Designing a minibinder for an Aurantimonadaceae nucleotidyl transferase domain protein

The target is a polymerase nucleotidyl transferase domain-containing protein from Aurantimonadaceae, possibly just one domain of it.

Target sequence: MAAVTISERKTREAARRSQAAARVAARLQNFARDEGGRFVLFGSAARGTMSYKSDFDVLVDFPLEREHAAFAFLEDLCRSEGLDLDALTLRTMSEVFLHRNQADLRVLA

The binder is a helical miniprotein of 90 residues.

Starting binder: MEEVEEMRRKYEELMRDAEEMLEFIDKLIERGDEEEKEELVKAKEQLKVFLRRVEEKWKRYLETGSEEARDELLDLMRRVRKYMKRVLRQ

Modelled complex:
Amino acid sequence: MAAVTISERKTREAARRSQAAARVAARLQNFARDEGGRFVLFGSAARGTMSYKSDFDVLVDFPLEREHAAFAFLEDLCRSEGLDLDALTLRTMSEVFLHRNQADLRVLA
Amino acid sequence: MEEVEEMRRKYEELMRDAEEMLEFIDKLIERGDEEEKEELVKAKEQLKVFLRRVEEKWKRYLETGSEEARDELLDLMRRVRKYMKRVLRQ
């Protein structure tokens, strides 16, 4: 019989997301190396401060001909690991956005 | 049938709202300074990337009718809605 509080459920979910994010990041690193592009984590995933409700924030940077496959790979991994993906294309990010976030970018390549 | 019709309504509403946002962004570009124009042009391009992917997932959903395709489409539409709200806050 489990007497799990709301606070304990939030802590468990935060840990699950963090562990899932680590597994996904490792797979993204390998894919990026093999396919000649990069994924860039940002936000709480990059900081290592994911909460029970944090998105998995990723910028996708691949040659145009591989971009669809990179998004599909990322989407499939996040779905299988139960992560809430927030994926954007790196080439559409402004210099202001990148500068504002530069301390919290984690390149996977 | 009811599910497909509801999904179609959601899809069409998103595409309509996104087209309205693209038009709104164009007007903001006309009156923005150089730094603001860059932000807006980039936002417009990102929204277009999203919309192409939404159309692709919509077609896959119609072709397969699968729960997986439905869930992927819903997730992408949620991400697009979140993005559009982010753009409006600027």

The site on the target combines a helix carrying His68, Phe71, Glu75, Asp76 and Arg79, a strand running from Leu85 to Thr89, and nearby Arg91, Thr92 and Asp55. The binder meets it with its second and third helices. All structures and binding changes here are computed, and none has been confirmed by measurement.

1. With Glu72Ala, the binder's predicted affinity for the target rises. The glutamate sat near the target's Asp76, and alanine only grazes the target's Arg79. Removing that like-charge repulsion probably outweighs the loss of a salt bridge from binder Glu68 to target Arg79. This design becomes the current lead.

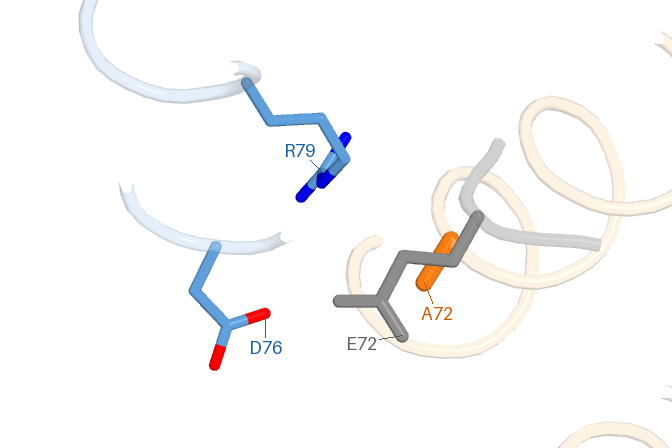
Glu72Ala near the target's Asp76 and Arg79, with the old side chain gray, the new one orange and target residues blue. Only one of the repeated predictions is pictured each time, with dashes for its possible hydrogen bonds; a bond that most other predictions lack is treated as absent in the text.

2. With Met15Leu, affinity will probably stay put. Neither hydrophobic side chain makes steady contact with the target from the first helix. The current lead keeps Met15.

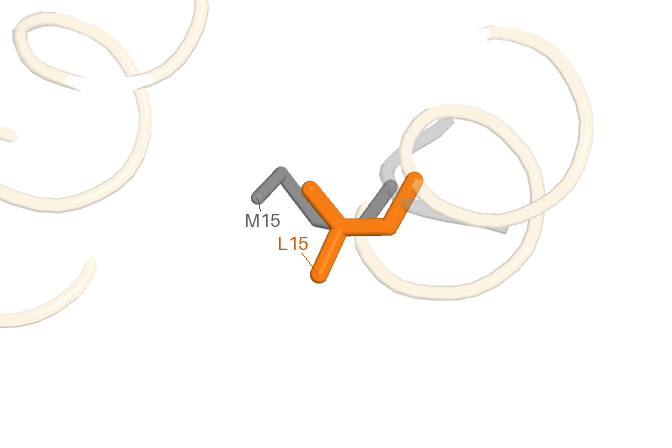
Met15Leu, with no target residue close enough to draw.

3. With Glu56Leu and Arg60Asp, predicted binding improves greatly. Leucine packs against the target's His68, where glutamate made a hydrogen bond, and binder Lys42 gains contact with target Ser94. Position 60 has no steady contact either way. Covering the histidine ring may be worth more than an exposed hydrogen bond, though the replacements are not tested separately. Both enter the current lead.

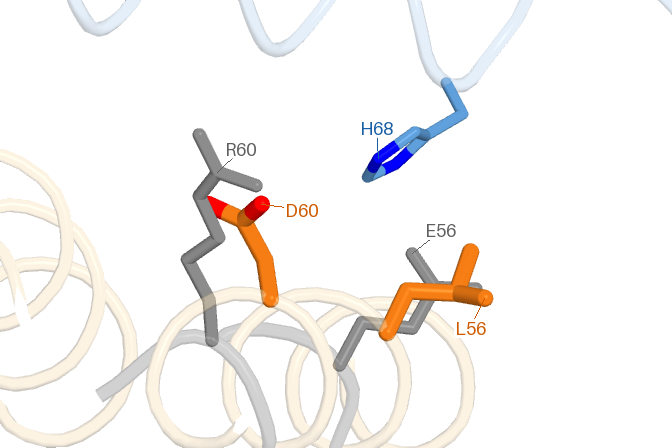
Glu56Leu and Arg60Asp, with the target's His68.

4. With Ile25Leu, Phe50Tyr, Leu56Glu and Lys59Glu, modelled affinity falls sharply. Tyr50 keeps phenylalanine's packing on the target's Leu88 and adds a hydrogen bond to the backbone of Ala87. Glu56 regains its hydrogen bond to target His68, while positions 25 and 59 stay off the interface. Giving up Leu56 may contribute, but the contacts alone do not explain the drop. The current lead stands.

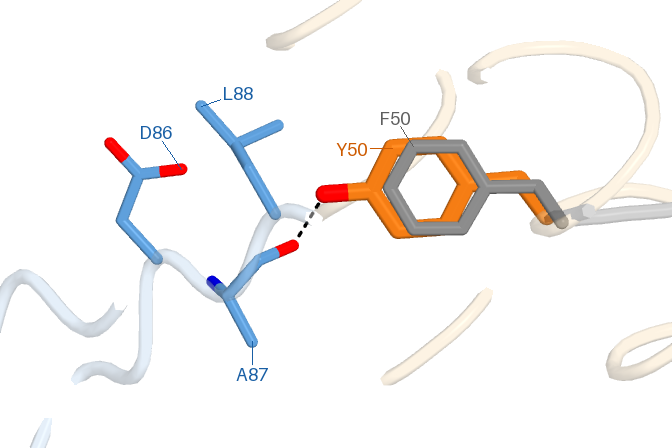
Phe50Tyr beside the target's Asp86, Ala87 and Leu88.

5. Given Glu38Tyr and Phe50Asn, affinity will probably decrease a great deal. Tyr38 removes a like-charge pairing with the target's Glu95 and rests on Ser94. Asn50, however, loses the packing on target Leu88, and binder Arg53 loses its hydrogen bond to target His68. Either replacement could be responsible, and neither is kept.

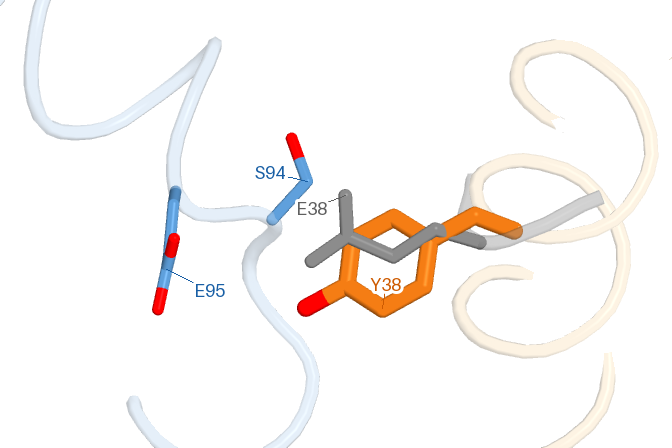
Glu38Tyr with the target's Ser94 and Glu95.

6. With Glu38His and Phe50Tyr, binding is predicted to weaken greatly. His38 relieves the repulsion from the target's Glu95 but finds no steady partner. Tyr50 again packs on target Leu88 and bonds to the Ala87 backbone. Both designs with Tyr50 do badly, so its hydroxyl may cost more to bury than the bond repays, although it is never tested alone. The pair is dropped.

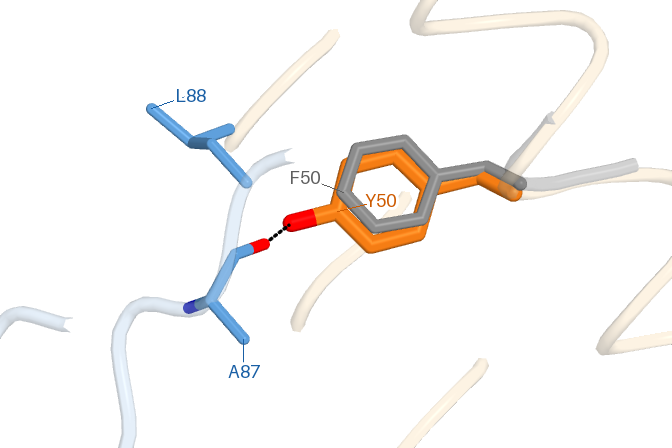
Phe50Tyr against the target's Ala87 and Leu88.

7. With Leu56Ser, computed affinity falls. Serine hardly reaches the target's His68, which leucine packed against. This lone replacement shows that position 56 matters, probably through nonpolar contact with the ring. Leu56 stays.

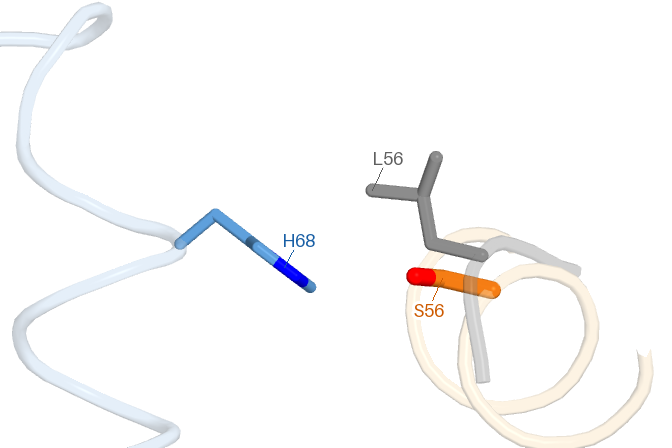
Leu56Ser next to the target's His68.

8. With Leu56Phe and Met77Ile, affinity will probably decrease. Phenylalanine still packs on the target's His68, and position 77 makes no steady target contact before or after. A rigid ring may fit less well than leucine, or Ile77 may disturb the binder's own helices. The current lead is unchanged.

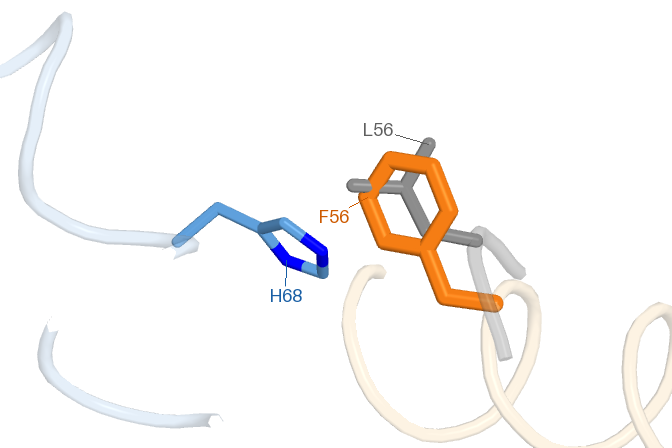
Leu56Phe next to the target's His68.

9. With Ala69Gly, predicted binding holds steady. Neither residue engages the target from this spot in the third helix. Glycine generally makes helices less stable and brings no gain here, so Ala69 remains.

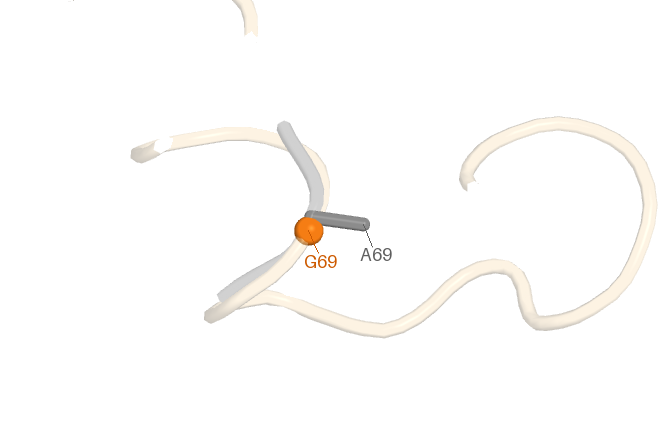
Ala69Gly, with no target residue near enough to show.

10. With Glu45Ala and Phe50Met, predicted affinity falls steeply. Ala45 still touches the target's Thr92, but Met50 loses the packing on Leu88. Binder Lys42 also loses its hydrogen bond to the backbone of target Arg91. The cost may come from either position, and both replacements are discarded.

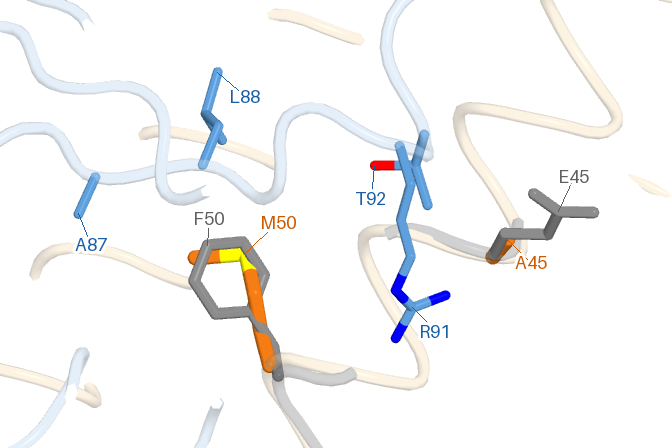
Glu45Ala and Phe50Met with the target's Ala87, Leu88, Arg91 and Thr92.

11. Given Glu35Arg, Leu56Tyr, Leu76Val and Tyr83Arg, affinity will probably decrease. Arg83 keeps contact with the target's Leu88 and adds a salt bridge to Asp86, while Tyr56 both packs on and hydrogen-bonds to target His68. Val76 loses a faint touch on target Glu75, and position 35 stays clear. Elsewhere, binder Val49 and Phe50 gain packing while binder Lys42, Glu45 and Arg79 lose some. No single cause stands out, and the current lead is retained.

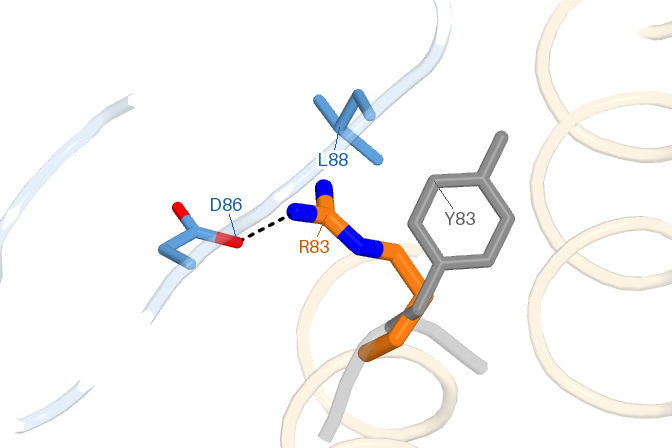
Tyr83Arg with the target's Asp86 and Leu88.

12. With Phe50Glu, modelled binding weakens greatly. Glutamate gives up the packing on the target's Leu88 and merely brushes Phe71 and Ala87. A charge is probably costly in such nonpolar surroundings. The current lead keeps Phe50.

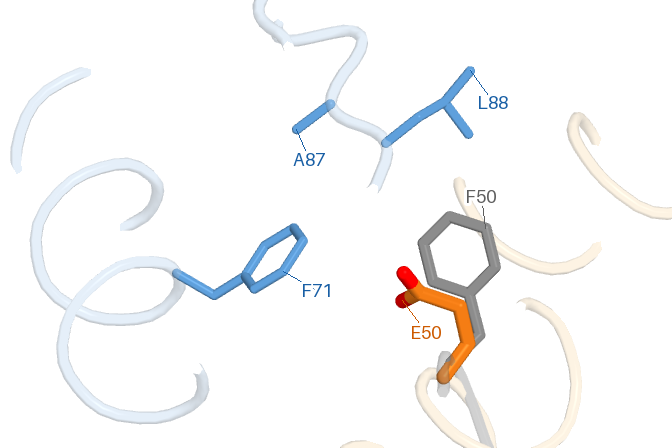
Phe50Glu among the target's Phe71, Ala87 and Leu88.

13. With Tyr83Val, predicted affinity falls sharply. Valine seems too short to reach the target's Leu88 as tyrosine did. The effect spreads: binder Gln46 loses packing on target Thr92 and binder Lys57 loses its salt bridge to target Glu75, although binder Arg53 gains packing on target His68. Tyr83 stays.

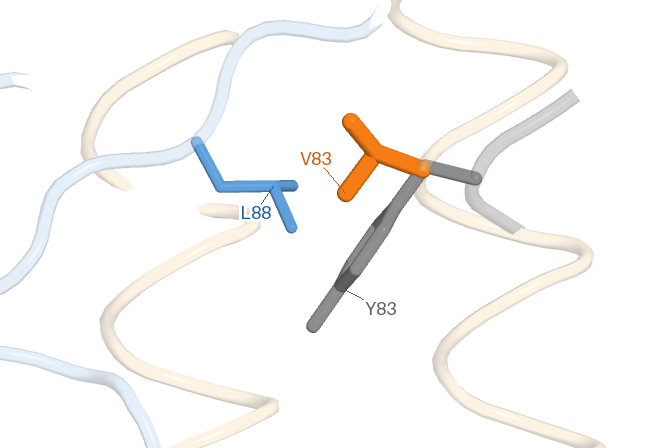
Tyr83Val facing the target's Leu88.

14. With Leu56Asp and Arg79Thr, affinity will probably decrease a great deal. Asp56 loses contact with the target's His68. The binder's Arg79 lay against target Glu75 and Leu85 and formed a salt bridge with the glutamate, whereas threonine offers only a hydrogen bond to the Leu85 backbone. Both losses plausibly hurt, despite new packing of binder Glu39 on target Val96. Neither replacement is kept.

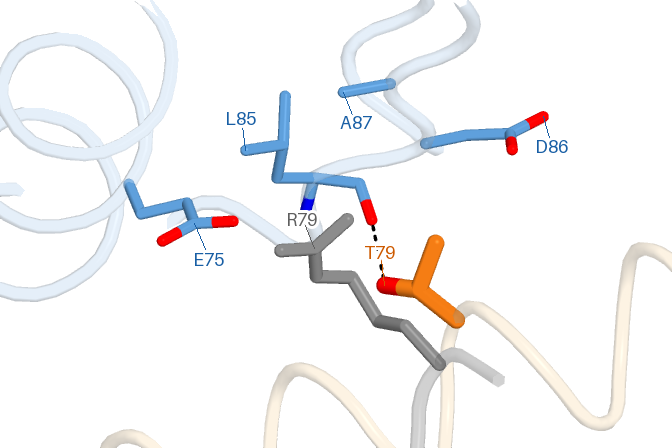
Arg79Thr with the target's Glu75, Leu85, Asp86 and Ala87.

15. With Glu34Gly, Phe50Asn, Lys57Arg and Leu76Val, predicted binding improves. Lys57 paired only with the target's Glu75, but arginine also reaches Asp76 and the backbone of target Ala72, despite approaching the like-charged target Arg79. Val76 now packs on target Glu75, Asn50 just grazes target Ala87, and position 34 makes no steady contact. Binder Glu45 gains a salt bridge to target Arg91 and binder Val49 packs on target Phe71. Binder Lys42 shifts its hydrogen bond to the target's Met93 backbone, and an Arg53 hydrogen bond to target His68 is lost. Asn50 and Val76 each appeared in a weaker design earlier, making Arg57 a plausible but unproven source of the gain. All four enter the current lead.

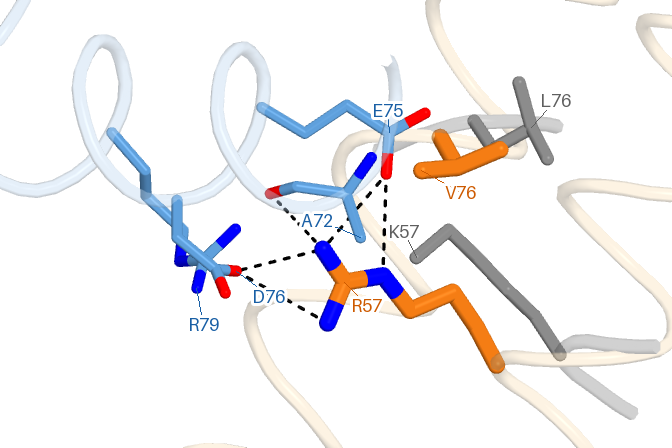
Lys57Arg and Leu76Val with the target's Ala72, Glu75, Asp76 and Arg79.

16. With Gln46Lys and Arg57Tyr, computed affinity falls sharply, and the binder can no longer be placed reliably, so its new contacts are unknown. Gln46 packed on the target's Leu88 and Thr92 and hydrogen-bonded to Thr89 and Thr92. Lysine cannot accept hydrogen bonds as that amide can, and tyrosine lacks Arg57's charge. Either loss could matter, and the current lead stands.

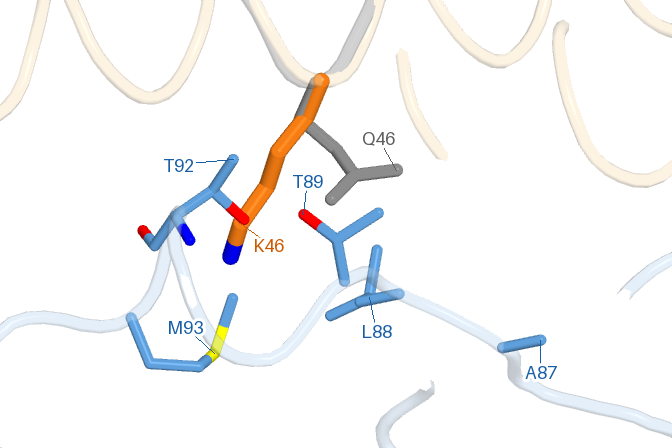
Gln46Lys, laid onto the earlier design's pose, with the target's Ala87, Leu88, Thr89, Thr92 and Met93.

17. Given Glu45Tyr, Gln46Leu, Arg53Tyr and Ala72Gln, affinity will probably decrease greatly, and the binder docks differently. Tyr45 trades the salt bridge with the target's Arg91 for packing on Phe97. Leu46 abandons the threonine hydrogen bonds and sits among target Phe42, Leu59, Leu88 and Phe97. Tyr53 gives up the salt bridge to target Glu75 and moves to Glu67, Thr89 and Arg91, while Gln72 grazes target His68. The lost polar contacts probably helped fix the binder's orientation. None of these replacements is kept.

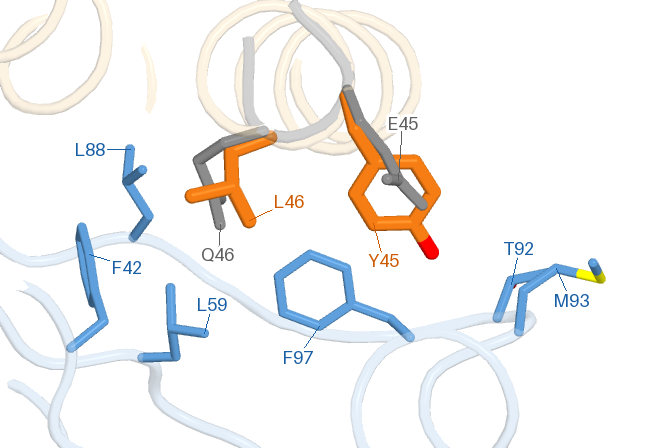
Gln46Leu and Glu45Tyr, with the old binder laid onto the new pose, near the target's Phe42, Leu59, Leu88, Thr92, Met93 and Phe97.

The best design overall comes from trial 15 and carries Glu34Gly, Phe50Asn, Glu56Leu, Lys57Arg, Arg60Asp, Glu72Ala and Leu76Val. Its interface is modelled with confidence, and it is predicted to bind far better than the starting binder.

Final binder: MEEVEEMRRKYEELMRDAEEMLEFIDKLIERGDGEEKEELVKAKEQLKVNLRRVELRWKDYLETGSEEARDALLDVMRRVRKYMKRVLRQ

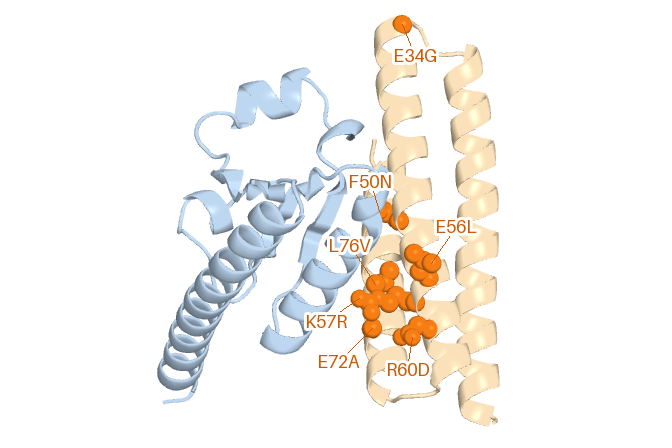
The final complex, with the target pale blue, the binder pale orange and side chains that differ from the start as orange spheres.

For this target, the predictions favor positive charge facing its acidic residues. Binder Arg53, Arg57 and Arg79 gather around target Glu75, with Arg57 also reaching Asp76. Binder Lys82 and Arg86 pair with target Asp55 and Asp86, though neither is varied here. Binder position 72 does better as alanine than as an acid near target Asp76, while binder Glu45 suits target Arg91.

They also favor leucine at binder position 56 against target His68, a long side chain such as Tyr83 against target Leu88, and the amide of Gln46 beside target Thr89 and Thr92. The things to avoid are short polar residues at 56, valine at 83, glutamate at 50, and combinations that strip out Gln46 and a neighboring arginine. Position 50 otherwise depends on context: most designs replacing its phenylalanine do poorly, yet the best one has asparagine there.